Editing a nanobody against a DNA polymerase V subunit

The target is the autoproteolytic subunit of translesion error-prone DNA polymerase V from Caldimicrobium, possibly a single domain of it.

Target sequence: MELFLLGGITAGFPSQVEDTLFESISMEEWLIRNPASTYLVKVYGESMIEAGILPGDYVLVDRALTPRNGDIVVVRIEDEWTMKYFYRDEKGIRLKPANKRYPELIVSPEKEVEIFGVIVAVIRKYR

Starting nanobody, numbered sequentially like the target: QVQLQESGGGLVQAGGSLRLSCAASGIPFKFNRLAWYRQTPGKQRERIAIILIVDLTAYVDSVKGRFTISRDDAKNTMYLQMNSLIPEDTAVYYCNLRESLPRGREDFWGRGTQVTVSS

Folding the sequences together gives this model.
């Protein structure tokens, strides 16, 4: 399904009208790079409120991406599913909450941690 | 039927190297959680190396810098490269696969391979 992307030359400057004034995009091609590895996940918790992800939102999660610093990842920690910021440096991997009440987690094989995938988009419907 | 099979264990002198392999049938390694464990007699199995996702890895301090976990998805095989071995590395080594969502959450285990490091 394609939608027109309205932008560019509609701001007040005279120009010759060309077929390039309106562009269309496929929402799927725009939002989903790897269809075979991307999942739609409904958000129930409040763990990422400070990152703008609210209960009732949907997120697109790509399982083929290696997390980069600042990415939000879907993780399972001790049998609880949640979302965390991902950071890696020479000292190791840290999973940071988007909620000041919770501590940072340092990833090690001793703790049961699994990364499901990287969040690439948030979808919130109002109607 | 899922099967995991380790190979590459044996006797090695301290300071030496070994490369363990784990071949899988009945389930792909891709998109599943992969780990190496080891066990000494009388102790619980210890998870020492893990692939968290894609090529992102983590290690316990006792093997960090000496061991490297990797995988080859085309061969459906996981590896553990063990360098600078010490007698404390003597153990039975197990490969482990845990299914990730949306599938199940079952753990699958190899039969283990003995590594013995002599001083």
């Amino acid at each position: 399904m394609e939608l027109f992307l309205l932008g560019g030359i509609t701001a007040g400057f005279p120009s010759q009208v060309e077929d390039t004034l309106f562009e269309s995009i496929s929402m799927e091609e725009w939002l989903i790079r790897n269809p075979a590895s991307t999942y739609l996940v409904k958000v129930y918790g409040e763990s990422m409120i400070e990152a703008g992800i609210l209960p009732g939102d949907y997120v697109l999660v790509d399982r083929a991406l290696t997390p980069r610093n600042g990415d939000i990842v879907v993780v399972r920690i001790e049998d609880e599913w949640t979302m965390k910021y991902f950071y890696r440096d020479e000292k190791g991997i840290r999973l940071k909450p988007a909620n000041k009440r919770y501590p940072e987690l340092i990833v090690s094989p001793e703790k049961e941690v699994e990364i499901f995938g990287v969040i690439v988009a948030v979808i919130r419907k109002y109607r | 039927q899922v099967q995991l099979q380790e190979s590459g264990g044996g006797l090695v002198q301290a300071g030496g190297s070994l490369r363990l392999s784990c071949a899988a049938s009945g389930i792909p390694f891709k998109f599943n959680r992969l780990a190496w464990y080891r066990q000494t007699p009388g102790k619980q199995r210890e998870r020492i190396a893990i692939i968290l996702i894609v090529d992102l890895t983590a290690y316990v301090d006792s093997v960090k810098g000496r061991f490297t976990i990797s995988r080859d998805d085309a061969k459906n095989t996981m590896y553990l490269q063990m360098n600078s071995l010490i007698p404390e590395d003597t153990a039975v080594y197990y490969c482990n696969l845990r299914e990730s969502l949306p599938r199940g959450r079952e753990d699958f285990w190899g039969r283990g391979t003995q590594v013995t490091v002599s001083s």

All structures and binding effects here are predictions, not measurements, and they may be mistaken.

What happens when A58F puts an aromatic ring in the binder's CDR2 loop?

Result: The edit is predicted to be very harmful. Ala58 rests against the target's Pro109, whereas the Phe58 variant cannot be placed on the target with confidence. A gap that suits a methyl group may be too tight for a ring. The starting design remains the running best.

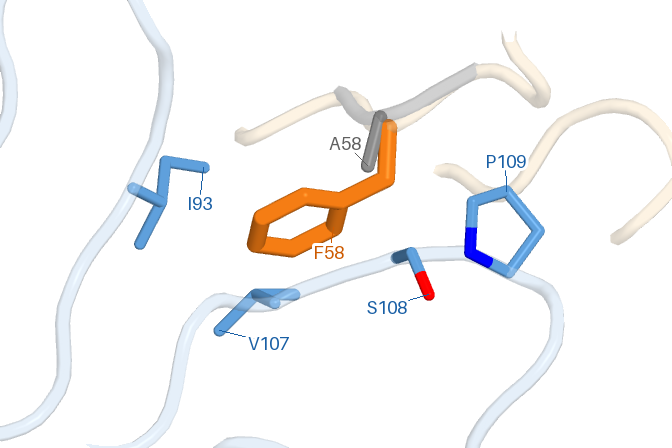
A58F laid onto the earlier pose, with the old side chain in gray, the new one in orange and the target's Ile93, Val107, Ser108 and Pro109 in blue. Throughout, dashed lines are the polar contacts of just the one model drawn; the text counts only contacts that most of the models share.

How does S100N, which swaps a hydroxyl for an amide in CDR3, affect the design?

Result: Predicted binding is improved. Ser100 hydrogen-bonds to the target's Glu114. Asn100 instead bonds to the backbone of the target's Ile115, while its own backbone bonds to Arg63. Glu114 now forms a salt bridge with the binder's Arg98, which no longer sits close to the like-charged target residue Arg76. The longer amide probably suits the exposed backbone of this target strand, and the gains appear to outweigh some lost packing on Val107 and Pro109. S100N is carried into the running best.

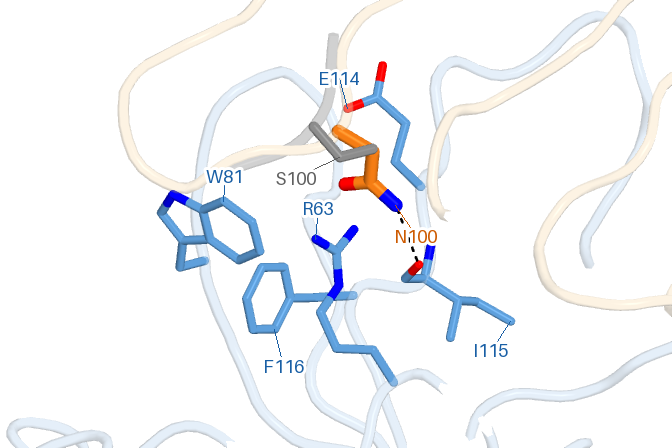
S100N beside the target's Arg63, Trp81, Glu114, Ile115 and Phe116.

What if L52I and D55Q in CDR2 are combined with the charge reversal R105D in CDR3?

Result: Predicted binding is greatly reduced. In the running best, Leu52 lies against the target's Ile115, Asp55 hydrogen-bonds to Thr66, and Arg105 leans on Arg76 despite their shared positive charge. An aspartate near Arg76 sounds attractive, yet the variant has no dependable bound structure. Any of the three edits could be responsible, and none is kept.

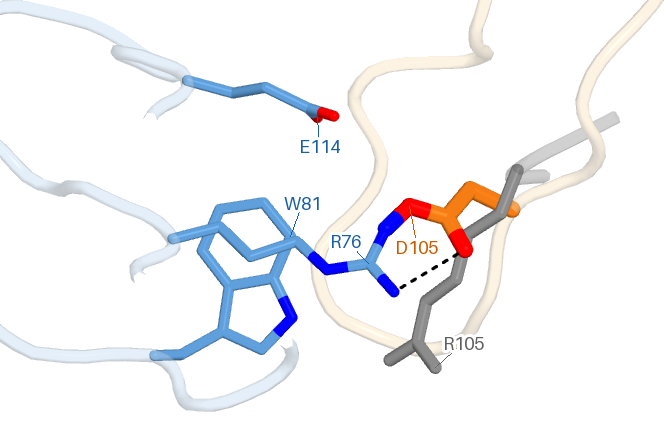
R105D near the target's Arg76, Trp81 and Glu114.

What does removing a CDR1 side chain with F31G do?

Result: It is predicted to be harmful. Phe31 covers the target's Ser37, Arg63 and Ala64. Gly31 keeps the backbone hydrogen bond to Arg63 but loses that packing, which suggests that the ring itself contributes. Phe31 stays.

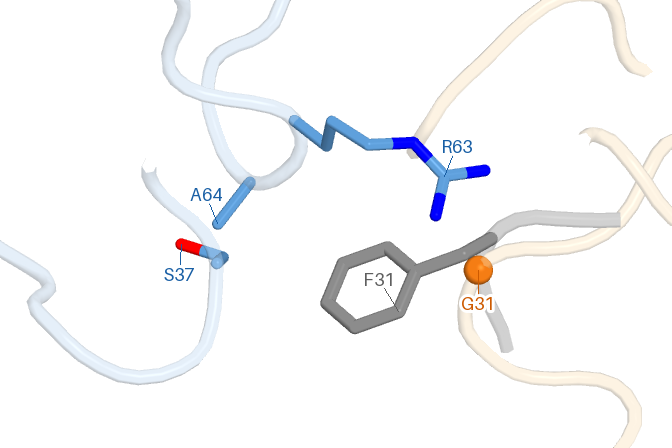
F31G with the target's Ser37, Arg63 and Ala64.

How does the binder respond to P102E, a negative charge in CDR3?

Result: Predicted binding is sharply reduced, and the edit is dropped. Pro102 sits against the target's Phe116, but with Glu102 no reliable complex emerges. Proline both restricts the backbone and offers a compact nonpolar surface to an aromatic neighbor. Glutamate does neither, and either loss could matter.

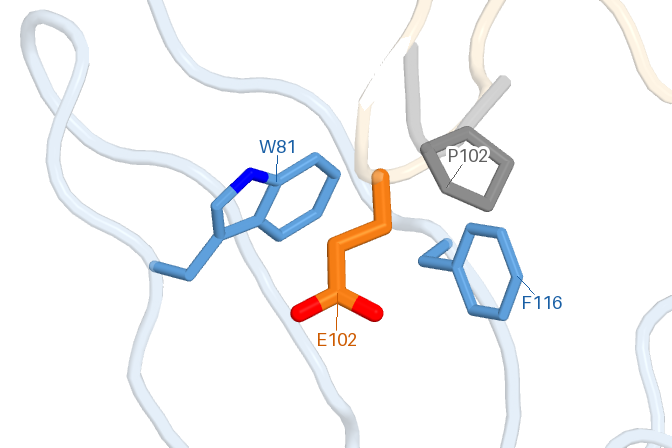
P102E next to the target's Trp81 and Phe116.

What about the opposite exchange, E99P, in the same loop?

Result: This edit is predicted to be harmful. Glu99 only grazes the target's Arg76, and Pro99 makes no lasting contact. Elsewhere, packing on the target's Val107 and Pro109 returns, but the binder's Arg98 is again close to Arg76. The cost may come from that repulsion, from removing a negative charge among arginines, or from constraining the loop. The running best keeps Glu99.

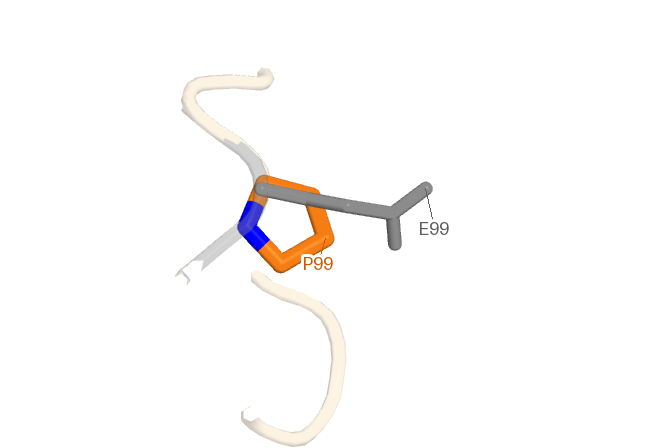
E99P, with no target residue near enough to be drawn.

What follows when V54Q puts a longer, polar side chain in CDR2?

Result: The edit is predicted to be helpful. Val54 touches only the target's Ala64. Gln54 lies along Ala64, Leu65 and Thr66 and hydrogen-bonds to the backbone of Arg63. The binder's Arg98 also settles against the target's Glu114, although Asp55 gives up a hydrogen bond to Thr66. Glutamine seems to fit because its stem can follow the target loop while its amide reaches a backbone partner. The running best now carries S100N and V54Q.

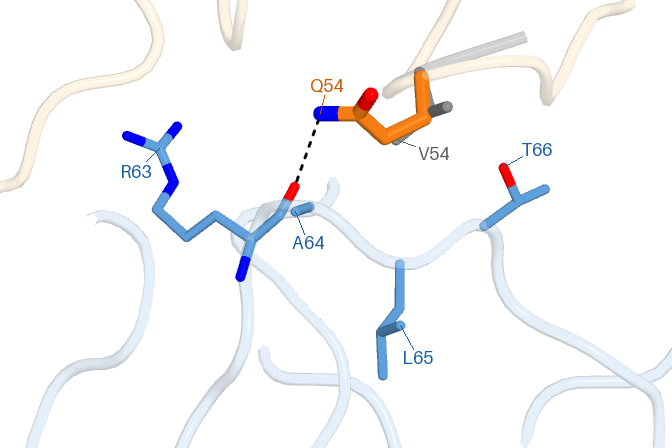
V54Q along the target's Arg63, Ala64, Leu65 and Thr66.

How does F31L, an exchange of one hydrophobic side chain for another, fare?

Result: Predicted binding is strongly reduced, so Phe31 is retained. Leu31 still packs against the target's Arg63 and keeps its backbone hydrogen bond there, but it loses Ser37. A flat ring may cover this patch better than a branched chain does. Still, so small a change in contacts does not explain why the drop is larger than it was with glycine.

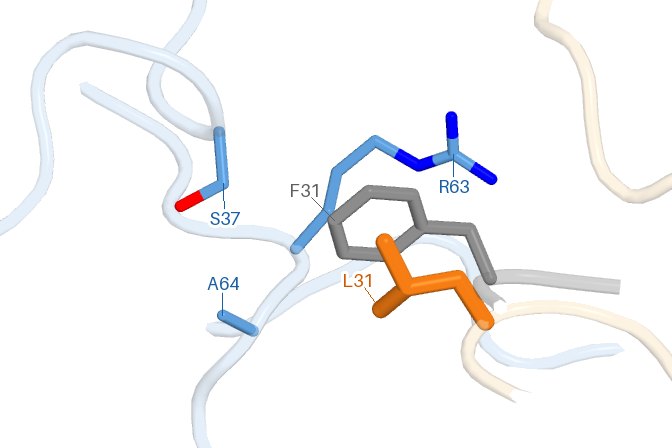
F31L with the target's Ser37, Arg63 and Ala64.

What is the effect of enlarging a CDR2 side chain with L52Y?

Result: The edit is predicted to be harmful and is not carried forward. Leu52 contacts the target's Ile115. Tyr52 adds Val107, Glu114 and a hydrogen bond to the backbone of Val113. However, the binder's Arg33 loses its salt bridge to Glu112, Ile53 leaves Pro67, and Gln54 leaves Ala64. In this setting the ring seems to gain its contacts at its neighbors' expense, so a residue cannot be judged by its own contacts alone.

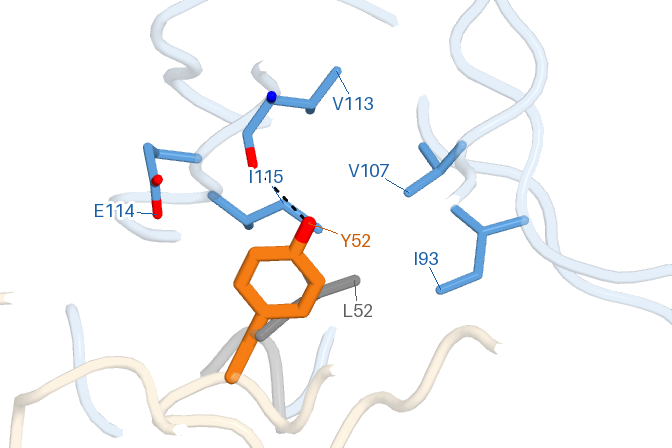
L52Y among the target's Ile93, Val107, Val113, Glu114 and Ile115.

What happens when P102Y brings an aromatic side chain into CDR3?

Result: It is predicted to be severely harmful. Where Pro102 meets the target's Phe116, Tyr102 finds no consistent partner. Losses spread across the binder: Phe31 leaves the target's Ser37, Gln54 leaves Leu65, and the framework residue Arg47 loses a hydrogen bond to the backbone of Lys111. Since neither glutamate nor tyrosine substitutes well, proline's shape probably matters to how the loop sits. Pro102 stays.

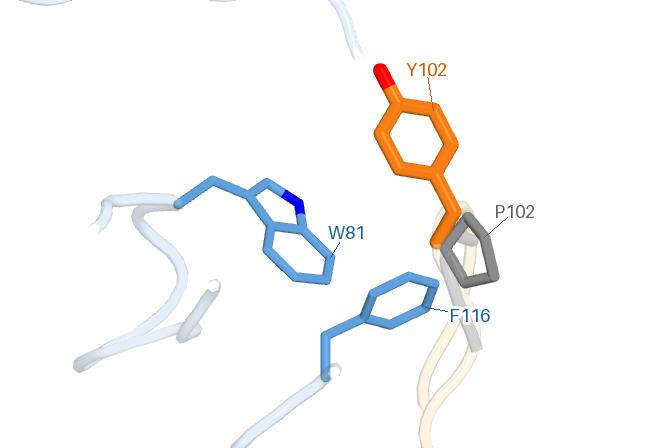
P102Y near the target's Trp81 and Phe116.

How do L56V and Y59L in CDR2 work alongside P102D in CDR3?

Result: Predicted binding is reduced. Leu56 occupies a largely nonpolar patch formed by the target's Pro67, Phe86, Arg88 and Ile93. The shorter Val56 no longer reaches Arg88, and the binder's Thr57 loses its backbone hydrogen bond to that residue. Position 59 only brushes the target's Pro109 either way. Asp102 gives up Phe116 for faint contact with Arg76 and Trp81. The changes at 56 and 102 are both plausible causes, but they cannot be separated here. The running best is unchanged.

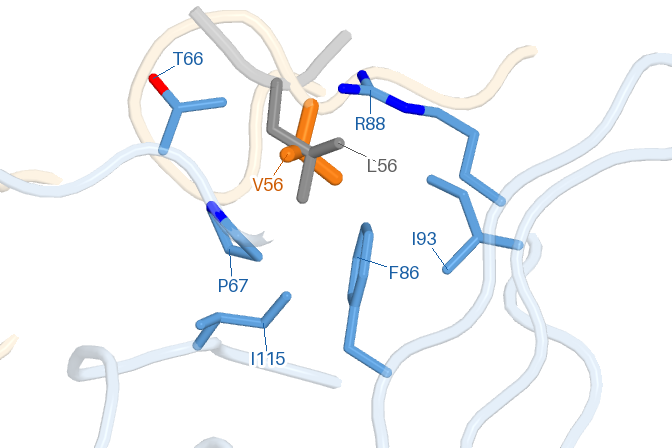
L56V with the target's Thr66, Pro67, Phe86, Arg88, Ile93 and Ile115.

What comes of combining D55S and Y59M in CDR2 with N100G in CDR3?

Result: Together they are predicted to be harmful, and all are discarded. Asp55 has a backbone hydrogen bond to the target's Thr66, which Ser55 hardly contacts. Met59, like the tyrosine, stays at the fringe of Pro109. Gly100 loses the bonds that Asn100 makes to the target's Arg63 and Ile115. This fits the earlier benefit of asparagine, though the variant does not isolate that edit.

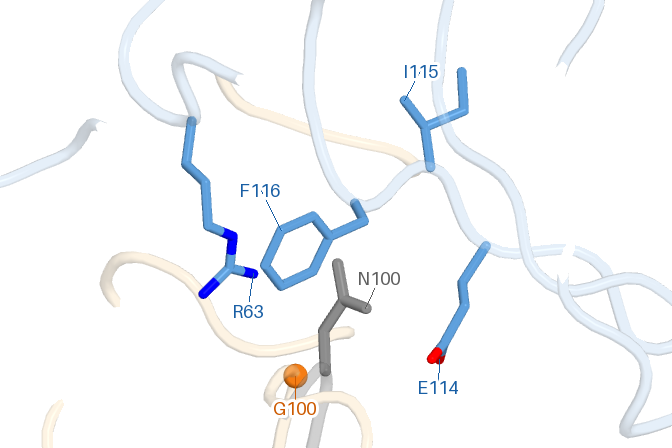
N100G beside the target's Arg63, Glu114, Ile115 and Phe116.

How does F31G behave now that the binder carries Gln54?

Result: Predicted binding is again reduced. This time Gly31 loses the backbone hydrogen bond to the target's Arg63 as well as the packing, and the binder shifts. Gln54 trades its bond to Arg63 for contacts with Pro67 and Ile115, which the binder's Ile53 loses. Phe31 may therefore help hold the whole binder in position, and it remains in the running best.

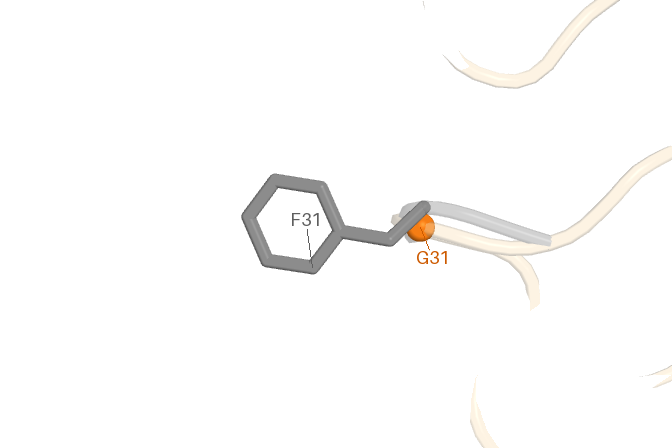
F31G with the old binder laid onto the new pose, and no target residue close enough to be drawn.

What if CDR2 takes I53V, Q54Y and L56T at once?

Result: The combination is predicted to be highly harmful and is set aside. In the running best, Ile53 contacts the target's Arg63, Pro67, Ile115 and Phe116, Gln54 follows the loop from Arg63 to Thr66, and Leu56 fills the patch by Phe86. The variant yields no trustworthy placement. Shrinking two nonpolar side chains while swapping an amide for a bulky ring may spoil the fit, but the share of each edit is unknown.

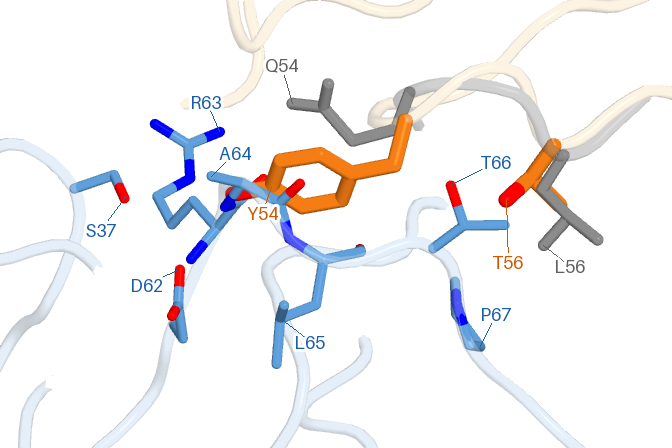
Q54Y and L56T laid onto the earlier pose, with the target's Ser37 and the stretch from Asp62 to Pro67.

What happens when L52Y is joined by A58S in CDR2 and L101M in CDR3?

Result: Predicted binding is improved, and all three edits enter the running best. Tyr52 extends from the target's Ile115 to Ile93 and Val107, forming a nonpolar cluster. Ala58 has no steady contact by this stage, and Ser58 lightly touches Pro109. Met101 skims Arg63 and Phe116, giving up Leu101's backbone hydrogen bond to Arg76. Unlike with L52Y alone, the binder's Arg33 keeps its salt bridge to Glu112, and Ile53 and Gln54 stay on Pro67 and Ala64, though Gln54 leaves Leu65. The accompanying edits may let the ring settle differently, so the credit belongs to the combination.

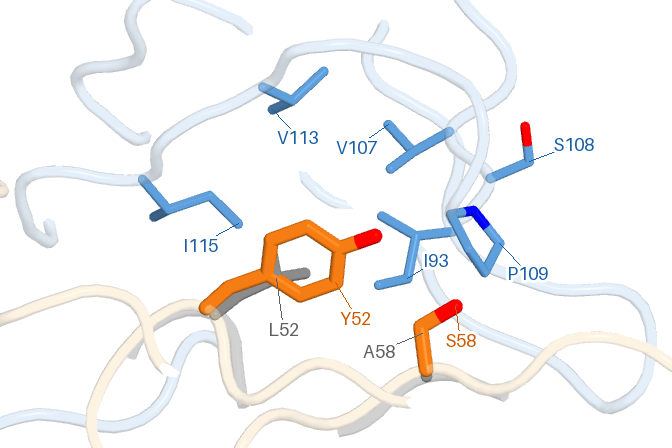
L52Y and A58S with the target's Ile93, Val107, Ser108, Pro109, Val113 and Ile115.

This variant is the best overall, carrying L52Y, V54Q, A58S, S100N and L101M. Its predicted binding is greatly improved over the start, although confidence in the modelled interface is only moderate.

Final sequence: QVQLQESGGGLVQAGGSLRLSCAASGIPFKFNRLAWYRQTPGKQRERIAIIYIQDLTSYVDSVKGRFTISRDDAKNTMYLQMNSLIPEDTAVYYCNLRENMPRGREDFWGRGTQVTVSS

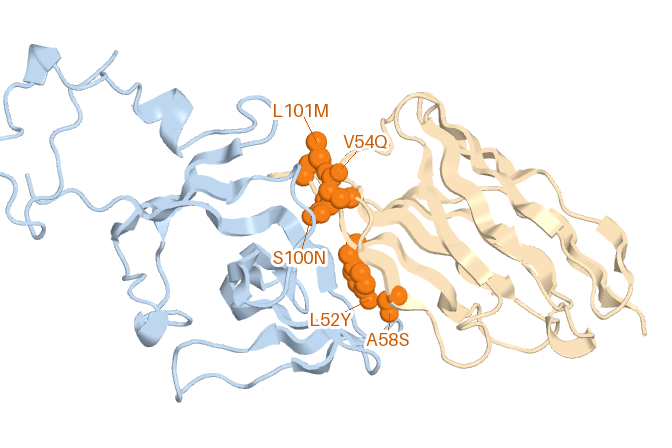
The final complex, with the target in pale blue, the binder in pale orange and the side chains that differ from the start as orange spheres.

For this target, the predictions favor amides that reach exposed backbone: the binder's Gln54 at the target's Arg63, and Asn100 at Ile115. They favor Phe31 over the target's Ser37 and Arg63, and Pro102 against Tyr39 and Phe116. The binder's nonpolar Ile53 and Leu56 cover the surface around the target's Pro67, Phe86, Ile93 and Ile115, while its Arg33, Arg47 and Arg98 pair with the acidic patch around Glu112 and Glu114. Those five positions carry much of the modelled interface, though none was edited alone. Tyrosine at binder position 52 is favored only in company with Ser58 and Met101. The predictions argue against a bulky ring at 58, proline at 99, replacing Phe31 or Pro102, and gaining local contacts at the price of established ones nearby.